# Nanobody design against a Verrucomicrobiales plasmid stabilization protein

The target is a plasmid stabilization protein from Verrucomicrobiales.

Target sequence: MSKDKLPFRLHPEADREAIAATKWITEDDPYQGSLFKDALTSAIRKAQEQWTIYRVFDGEYRKIRVGKFTYAIIFRVQNEEIQILAVMHLHRKPGYWKERSETWSE

Starting nanobody, numbered sequentially rather than by an antibody scheme: QVQLQESGGGLVQPGGSLRLSCAASGSTISKYVVGWYRQAPGKQREPVAISLKSGRTQYAEPVKGRFTISRDNAQNKVYLQMNSLKPEDTAVYYCWLFSLKSGKESWGQGTQVTVSS

Computed backbone of the complex, before any changes:
């Protein structure tokens, strides 16, 4: 394990998006649903360990594609942690998650 | 806020060496993740070498074993030692700082490195 791994937090709406995406894919193909879960876990780990290679694309936000699926995690690095704001379907308009970063509370 | 000024770029033959220096002002570099990025003509800016606050380093694969990042917190400077330079290392090199607390980054103006015979 990397000794410089940052902790992460999932915004409640990002968690709901992850659950919804997993359910949608699993209902179509349980094997692909399993691969999606693994890919999502891997994307989060990359954010925790290697965020420096995923450049900021809009203000403070970075993205990592979830494997070969049409989803990405949207995150920022702030307060010594990875803050995951969305599990976004790539066909959605970017930026809908910005309210989450402004209003996120514990 | 934090201001960064690179120096040490220039023209060098393949196989040669350069040492880039970045002077920081406005804050102490000990509070930051520090690094070097580069941008070749027609390409996107990419990370080259990163020094985490812990002192651990990260290197892009093409430069591993050839480049060494270091920092001098006392002099408030970041360095990039570049050895065994290749034509594909030709780029503008940027000093970079990032605050894990605020999530803000700072960039220098860039210094040109050209590797050509």

Every structure and every effect on binding described here is a computational prediction, not a measurement.

## Design 1: F98L and S102V

In the binder's CDR3, F98L replaces a ring lying against target Trp51 and Val77, and S102V replaces a serine that grazes target Gln78. The predicted effect on binding is strongly negative. No reliable pose emerges. Leucine may cover the hydrophobic patch less well than phenylalanine, though valine could also contribute.

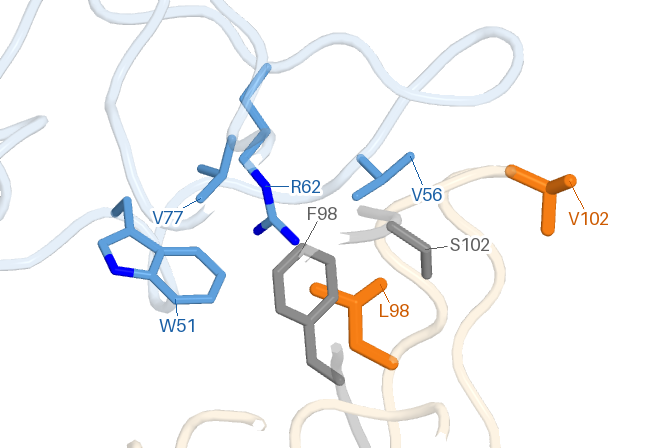
F98L and S102V with target Trp51, Val56, Arg62 and Val77; old side chains are gray, new ones orange and target residues blue. Throughout, dashed lines are the polar contacts of just the one model drawn; the text counts only contacts that most of the models share.

## Design 2: V33A and I50L

Binder Val33 in CDR1 contacts target Trp51, and Ile50 in CDR2 contacts target Thr52. Consider V33A with I50L, a pair that greatly worsens predicted binding. The nanobody has no convincing placement. Shrinking one side chain and moving the other's branch may loosen the fit against this target helix.

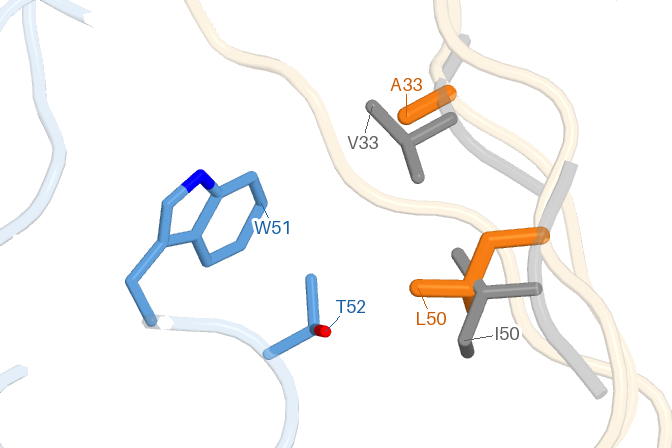
V33A and I50L with target Trp51 and Thr52.

## Design 3: R56S and S102T

Binder Arg56 in CDR2 lies against target Asp4 and forms a salt bridge with it, while Ser102 skims target Gln78. Once R56S and S102T are introduced, the modelled interaction strengthens, and this design becomes the current lead. Ser56 hydrogen-bonds to Asp4, and Thr102 still only skims Gln78. A short side chain may reach the aspartate at less cost in flexibility, but neither substitution is tested alone.

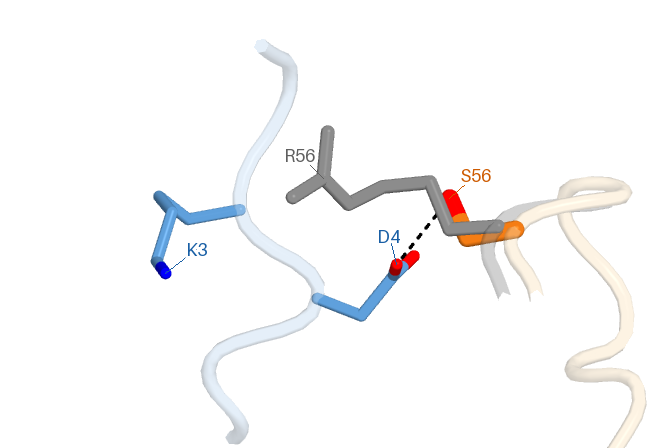
R56S with target Lys3 and Asp4.

## Design 4: S56R and W96S

S56R reverts the serine bonded to target Asp4, and W96S replaces a CDR3 ring resting against target Trp51. Following these substitutions, the target is expected to be bound less well than by the current lead. Arg56 recovers its salt bridge, while Ser96 makes no lasting contact. Lost aromatic packing is a plausible cause, though the reversion may share the cost.

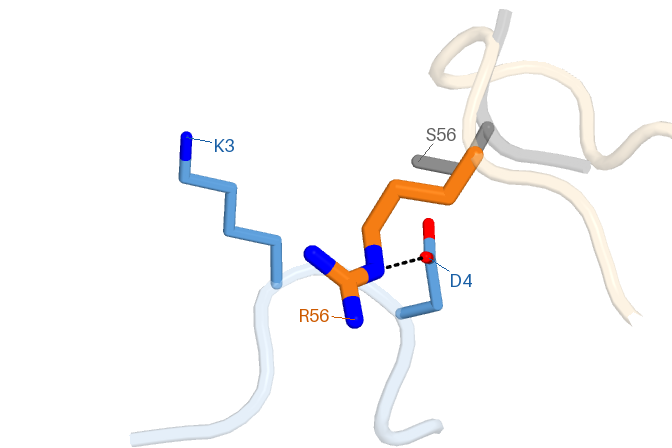
S56R with target Lys3 and Asp4.

## Design 5: S56G and T102S

S56G removes the hydroxyl bonded to target Asp4, and T102S trims the residue near target Gln78. The binder bearing both performs about like the current lead in prediction, and the lead is kept. Gly56 and Ser102 only brush those partners, while binder Gln58 gains a hydrogen bond to the backbone of target Glu49. The Ser56 bond seems dispensable, or else this gain offsets it.

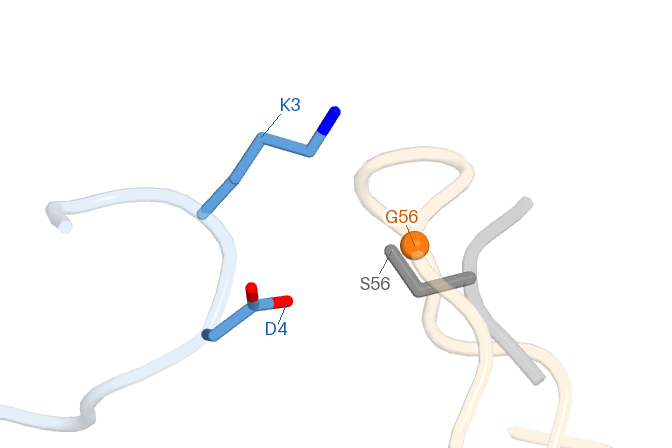
S56G with target Lys3 and Asp4.

## Design 6: I50V and L100F

Binder Ile50 touches target Thr52. Leu100 in CDR3 sits against target Trp51 and Glu80, its backbone hydrogen-bonded to those of Asn79 and Glu80. I50V with L100F appears highly detrimental to predicted binding. The complex has no dependable pose. Valine may leave a gap, or phenylalanine may fit poorly enough to disturb the backbone pairing.

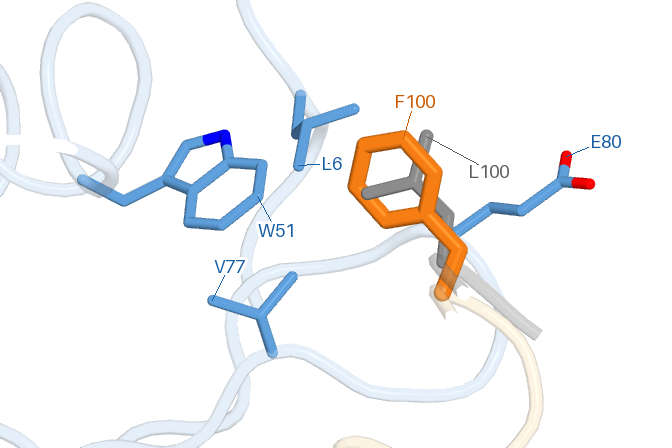
L100F with target Leu6, Trp51, Val77 and Glu80.

## Design 7: F98N and K101Y

Binder Phe98 covers target Trp51 and Val77, and Lys101 pairs with target Asn79 backbone to backbone. The computed effect of F98N and K101Y on binding is sharply negative. The binding geometry becomes uncertain. Tyrosine could in principle keep a backbone bond, so suspicion falls more on the small polar asparagine facing a hydrophobic surface.

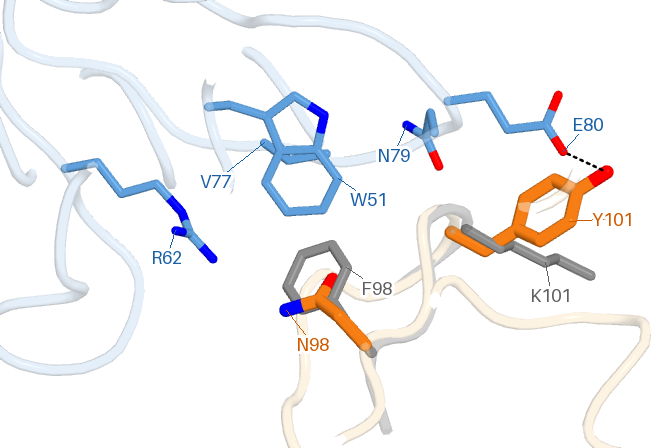
F98N and K101Y with target Trp51, Arg62, Val77, Asn79 and Glu80.

## Design 8: K53Y and F98E

Binder Lys53 in CDR2 forms a salt bridge with target Glu80, and Phe98 meets target Trp51 and Val77. Consider K53Y with F98E, which makes predicted binding far worse. The nanobody adopts a different pose: Tyr53 lies against target Lys37 and bonds through its backbone to Asp38, while Glu98 forms salt bridges with target Lys5 and Arg45. Burying a carboxylate at the original hydrophobic site is probably too costly.

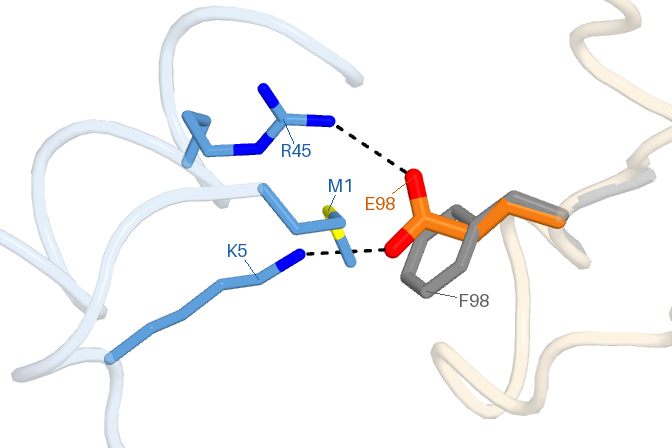
F98E with target Met1, Lys5 and Arg45, the old binder laid onto the new pose.

## Design 9: K53R and S54D

Binder Lys53 pairs with target Glu80, and neighboring Ser54 hydrogen-bonds to target Asp4. Once K53R and S54D are introduced, the modelled interaction weakens. Arg53 preserves the salt bridge, but Asp54 places a negative charge near Asp4. Repulsion in place of a hydrogen bond is the likelier explanation.

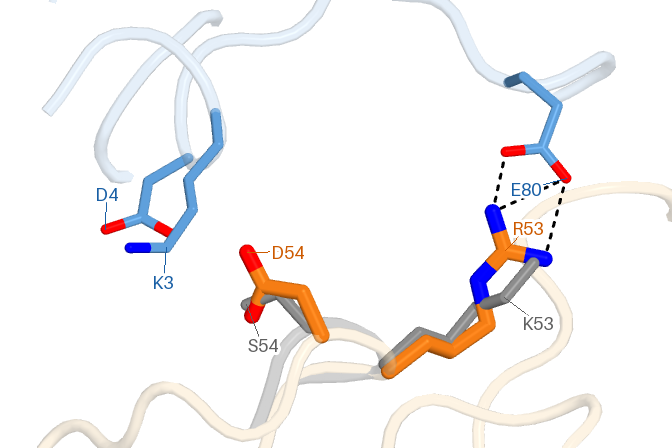
K53R and S54D with target Lys3, Asp4 and Glu80.

## Design 10: V33N and K101H

Binder Val33 rests against target Trp51, and Lys101 bonds to the backbone of target Asn79. Following V33N and K101H, the target is predicted to be held less well than by the current lead. His101 keeps the backbone bond, whereas Asn33 hardly reaches Trp51. This suggests that the tryptophan prefers a nonpolar neighbor, although histidine may also carry a cost.

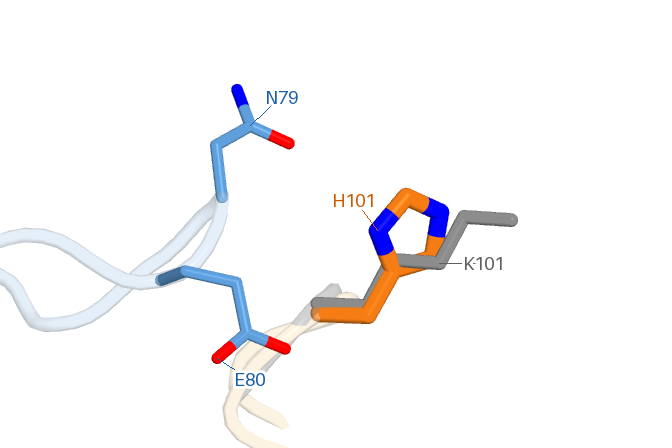
K101H with target Asn79 and Glu80.

## Design 11: S54N and L100D

Binder Ser54 bonds to target Asp4, while Leu100 contacts target Trp51 and Glu80 and pairs with the adjoining loop's backbone. The binder bearing S54N and L100D falls far short of the current lead in prediction. No trustworthy pose is found. Aspartate would remove hydrophobic contact and could repel Glu80; the role of Asn54 is unresolved.

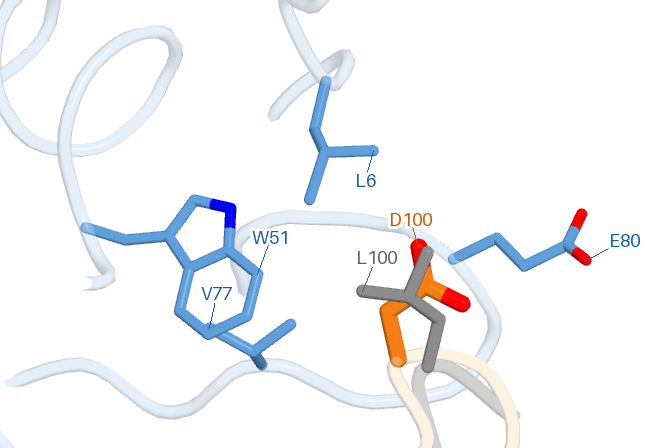
L100D with target Leu6, Trp51, Val77 and Glu80.

## Design 12: F98E and L100I

Binder Phe98 and Leu100 both touch target Trp51, and also reach Val77 and Glu80, respectively. F98E with L100I appears severely detrimental to computed binding. The nanobody finds no settled position. Glutamate again seems ill suited to this patch, so little can be concluded about isoleucine.

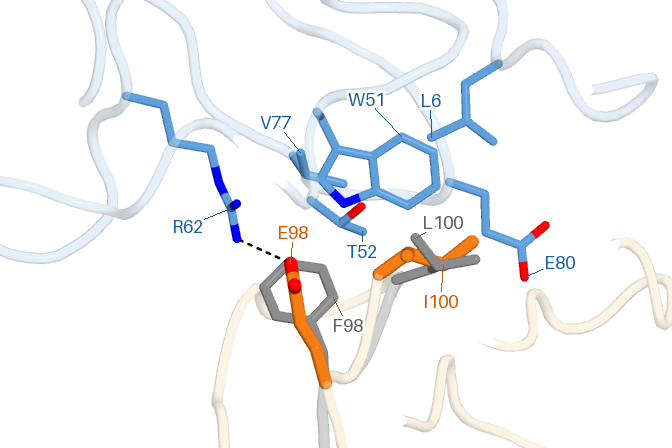
F98E and L100I with target Leu6, Trp51, Thr52, Arg62, Val77 and Glu80.

## Design 13: L52W and G103N

Binder Leu52 in CDR2 lies against target Asp4, and Gly103 in CDR3 passes close to target Val77 and Gln78. The predicted effect of L52W and G103N on binding is strongly negative. The pose is no longer well defined. Both substitutions add bulk, and losing glycine may also restrict the loop's shape.

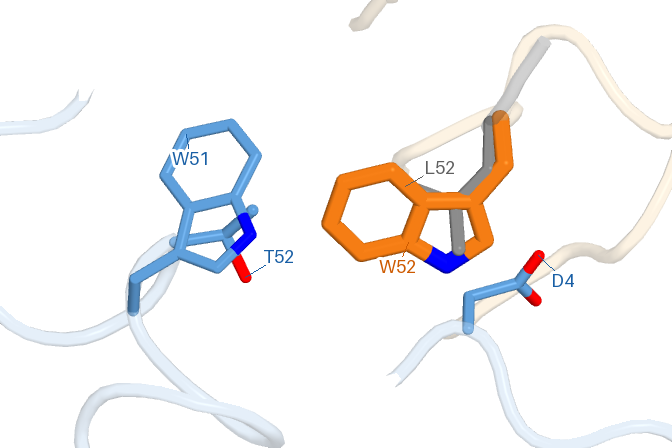
L52W with target Asp4, Trp51 and Thr52, the variant laid onto the earlier design's pose.

## Design 14: T28S and E105S

Binder Thr28 in CDR1 has no stable target contact, and Glu105 in CDR3 touches target Val56. Consider T28S with E105S, which greatly improves predicted binding and gives the new current lead.

Ser28 still makes no steady contact, but Ser105 hydrogen-bonds to target Glu60 through both side chain and backbone. In the framework, Tyr37 gains a hydrogen bond to target Arg62, Glu46 meets target Arg55, and Pro47 meets target Thr52. Binder Lys53 loses its salt bridge to Glu80. Removing a negative charge near Glu60 probably lets the binder settle closer, though E105S is not tested alone.

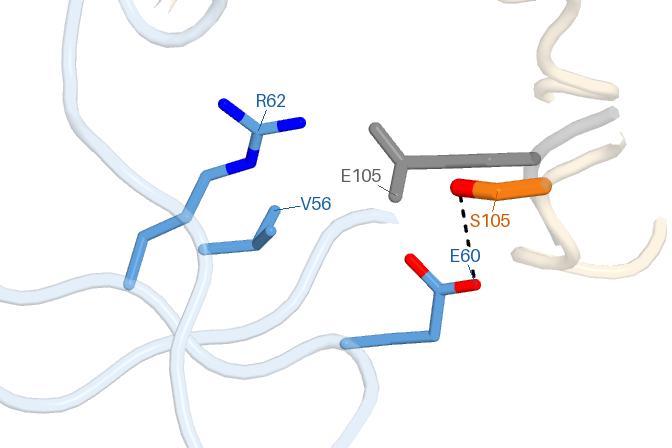
E105S with target Val56, Glu60 and Arg62.

## Design 15: L52F and L100N

Binder Leu52 contacts target Asp4, and Leu100 lies against target Trp51 and Glu80. Once L52F and L100N are introduced, the modelled interaction weakens drastically. No credible pose remains. An aromatic ring may be too large at position 52, and asparagine is a poor match for leucine's nonpolar surface.

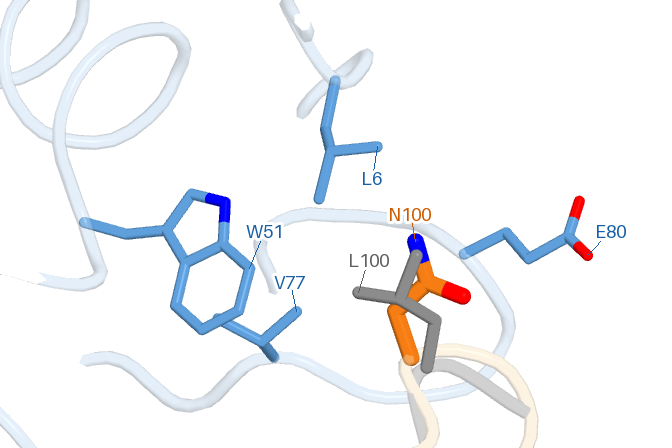
L100N with target Leu6, Trp51, Val77 and Glu80.

## Design 16: I50L and L100Q

Binder Ile50 touches target Thr52, and Leu100 touches target Trp51 and Glu80. Following I50L and L100Q, the target is expected to be bound far less well than by the current lead.

Leu50 still meets Thr52. Gln100 keeps the backbone pairing, contacts target Leu6, Trp51 and Val77, and hydrogen-bonds to Glu80. Binder Lys53 regains its salt bridge, while Pro47 loses Thr52. These contacts do not explain so large a drop, though burying a polar amide may be costly.

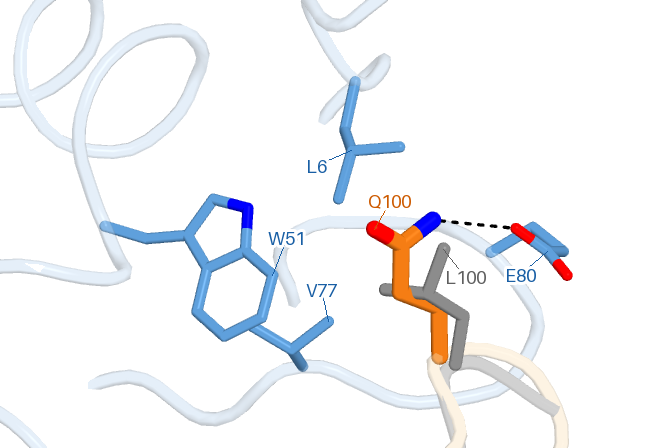
L100Q with target Leu6, Trp51, Val77 and Glu80.

## Design 17: L52V and K101R

Binder Leu52 lies beside target Asp4, and Lys101 bonds to the backbone of target Asn79. The binder bearing L52V and K101R underperforms the current lead in prediction. Val52 and Arg101 retain those interactions, so the contacts offer no clear cause. Valine may simply fill the space less well.

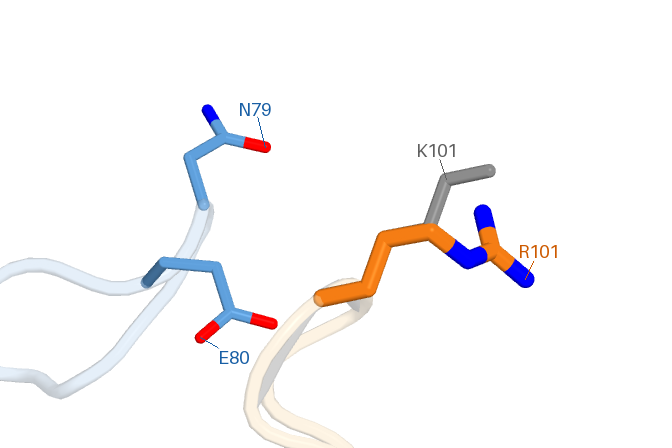
K101R with target Asn79 and Glu80.

## Design 18: Q58N and G103H

Binder Gln58 in CDR2 hydrogen-bonds to target Thr52 and the backbone of Glu49, while Gly103 grazes target Glu60, Val77 and Gln78. Q58N with G103H appears very detrimental to predicted binding. The nanobody cannot be placed with confidence. Asparagine may be too short to make glutamine's bonds, and histidine may crowd the space around position 103.

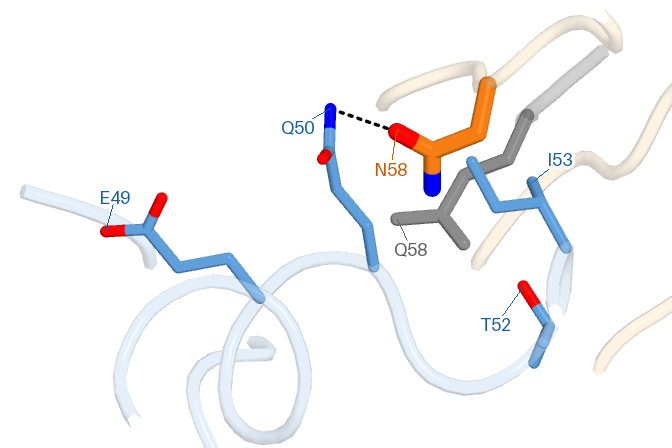
Q58N with target Glu49, Gln50, Thr52 and Ile53.

## The best design

Design 14 is the best overall, carrying T28S, R56S, S102T and E105S. Its predicted binding is far better than the starting nanobody's, and its interface is modelled with confidence.

Final sequence: QVQLQESGGGLVQPGGSLRLSCAASGSSISKYVVGWYRQAPGKQREPVAISLKSGSTQYAEPVKGRFTISRDNAQNKVYLQMNSLKPEDTAVYYCWLFSLKTGKSSWGQGTQVTVSS

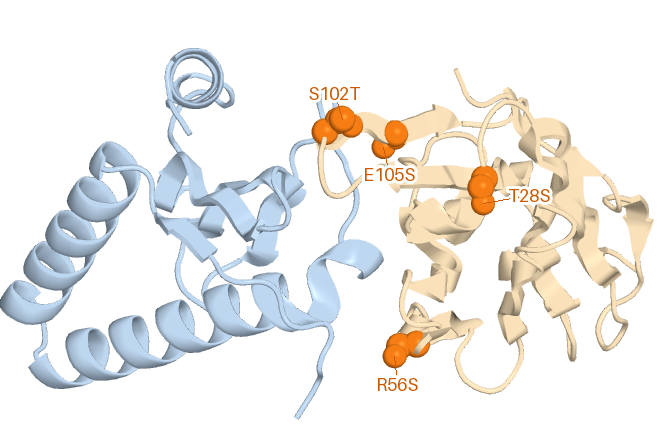
The final complex, with the target pale blue, the binder pale orange and side chains that differ from the start as orange spheres.

## What the predictions favor

Target Trp51 is the center of the interface. The predictions favor surrounding it with hydrophobic binder residues: Val33, Trp96, Phe98 and Leu100. The CDR3 backbone at positions 100 and 101 pairs with target Asn79 and Glu80, while binder Ile50 and Gln58 hold the helix at target Thr52.

Acidic target residues suit small, neutral hydrogen-bond donors: binder Ser54 and Ser56 at Asp4, and Ser105 at Glu60. Position 56 also appears to tolerate glycine. The framework extends the interface, with Tyr37 bonding to target Arg62, and Gln44, Glu46 and Pro47 meeting target Arg55.

Because substitutions came in pairs, single-position preferences are inferences. The predictions disfavor polar residues against Trp51, negative charges near Asp4 or Glu60, aromatic rings at binder position 52 and added bulk at Gly103. Even conservative replacements of Ile50, Phe98 or Leu100 occur only in designs with much poorer predicted binding, and gaining a salt bridge does not appear to make up for disturbing this hydrophobic core.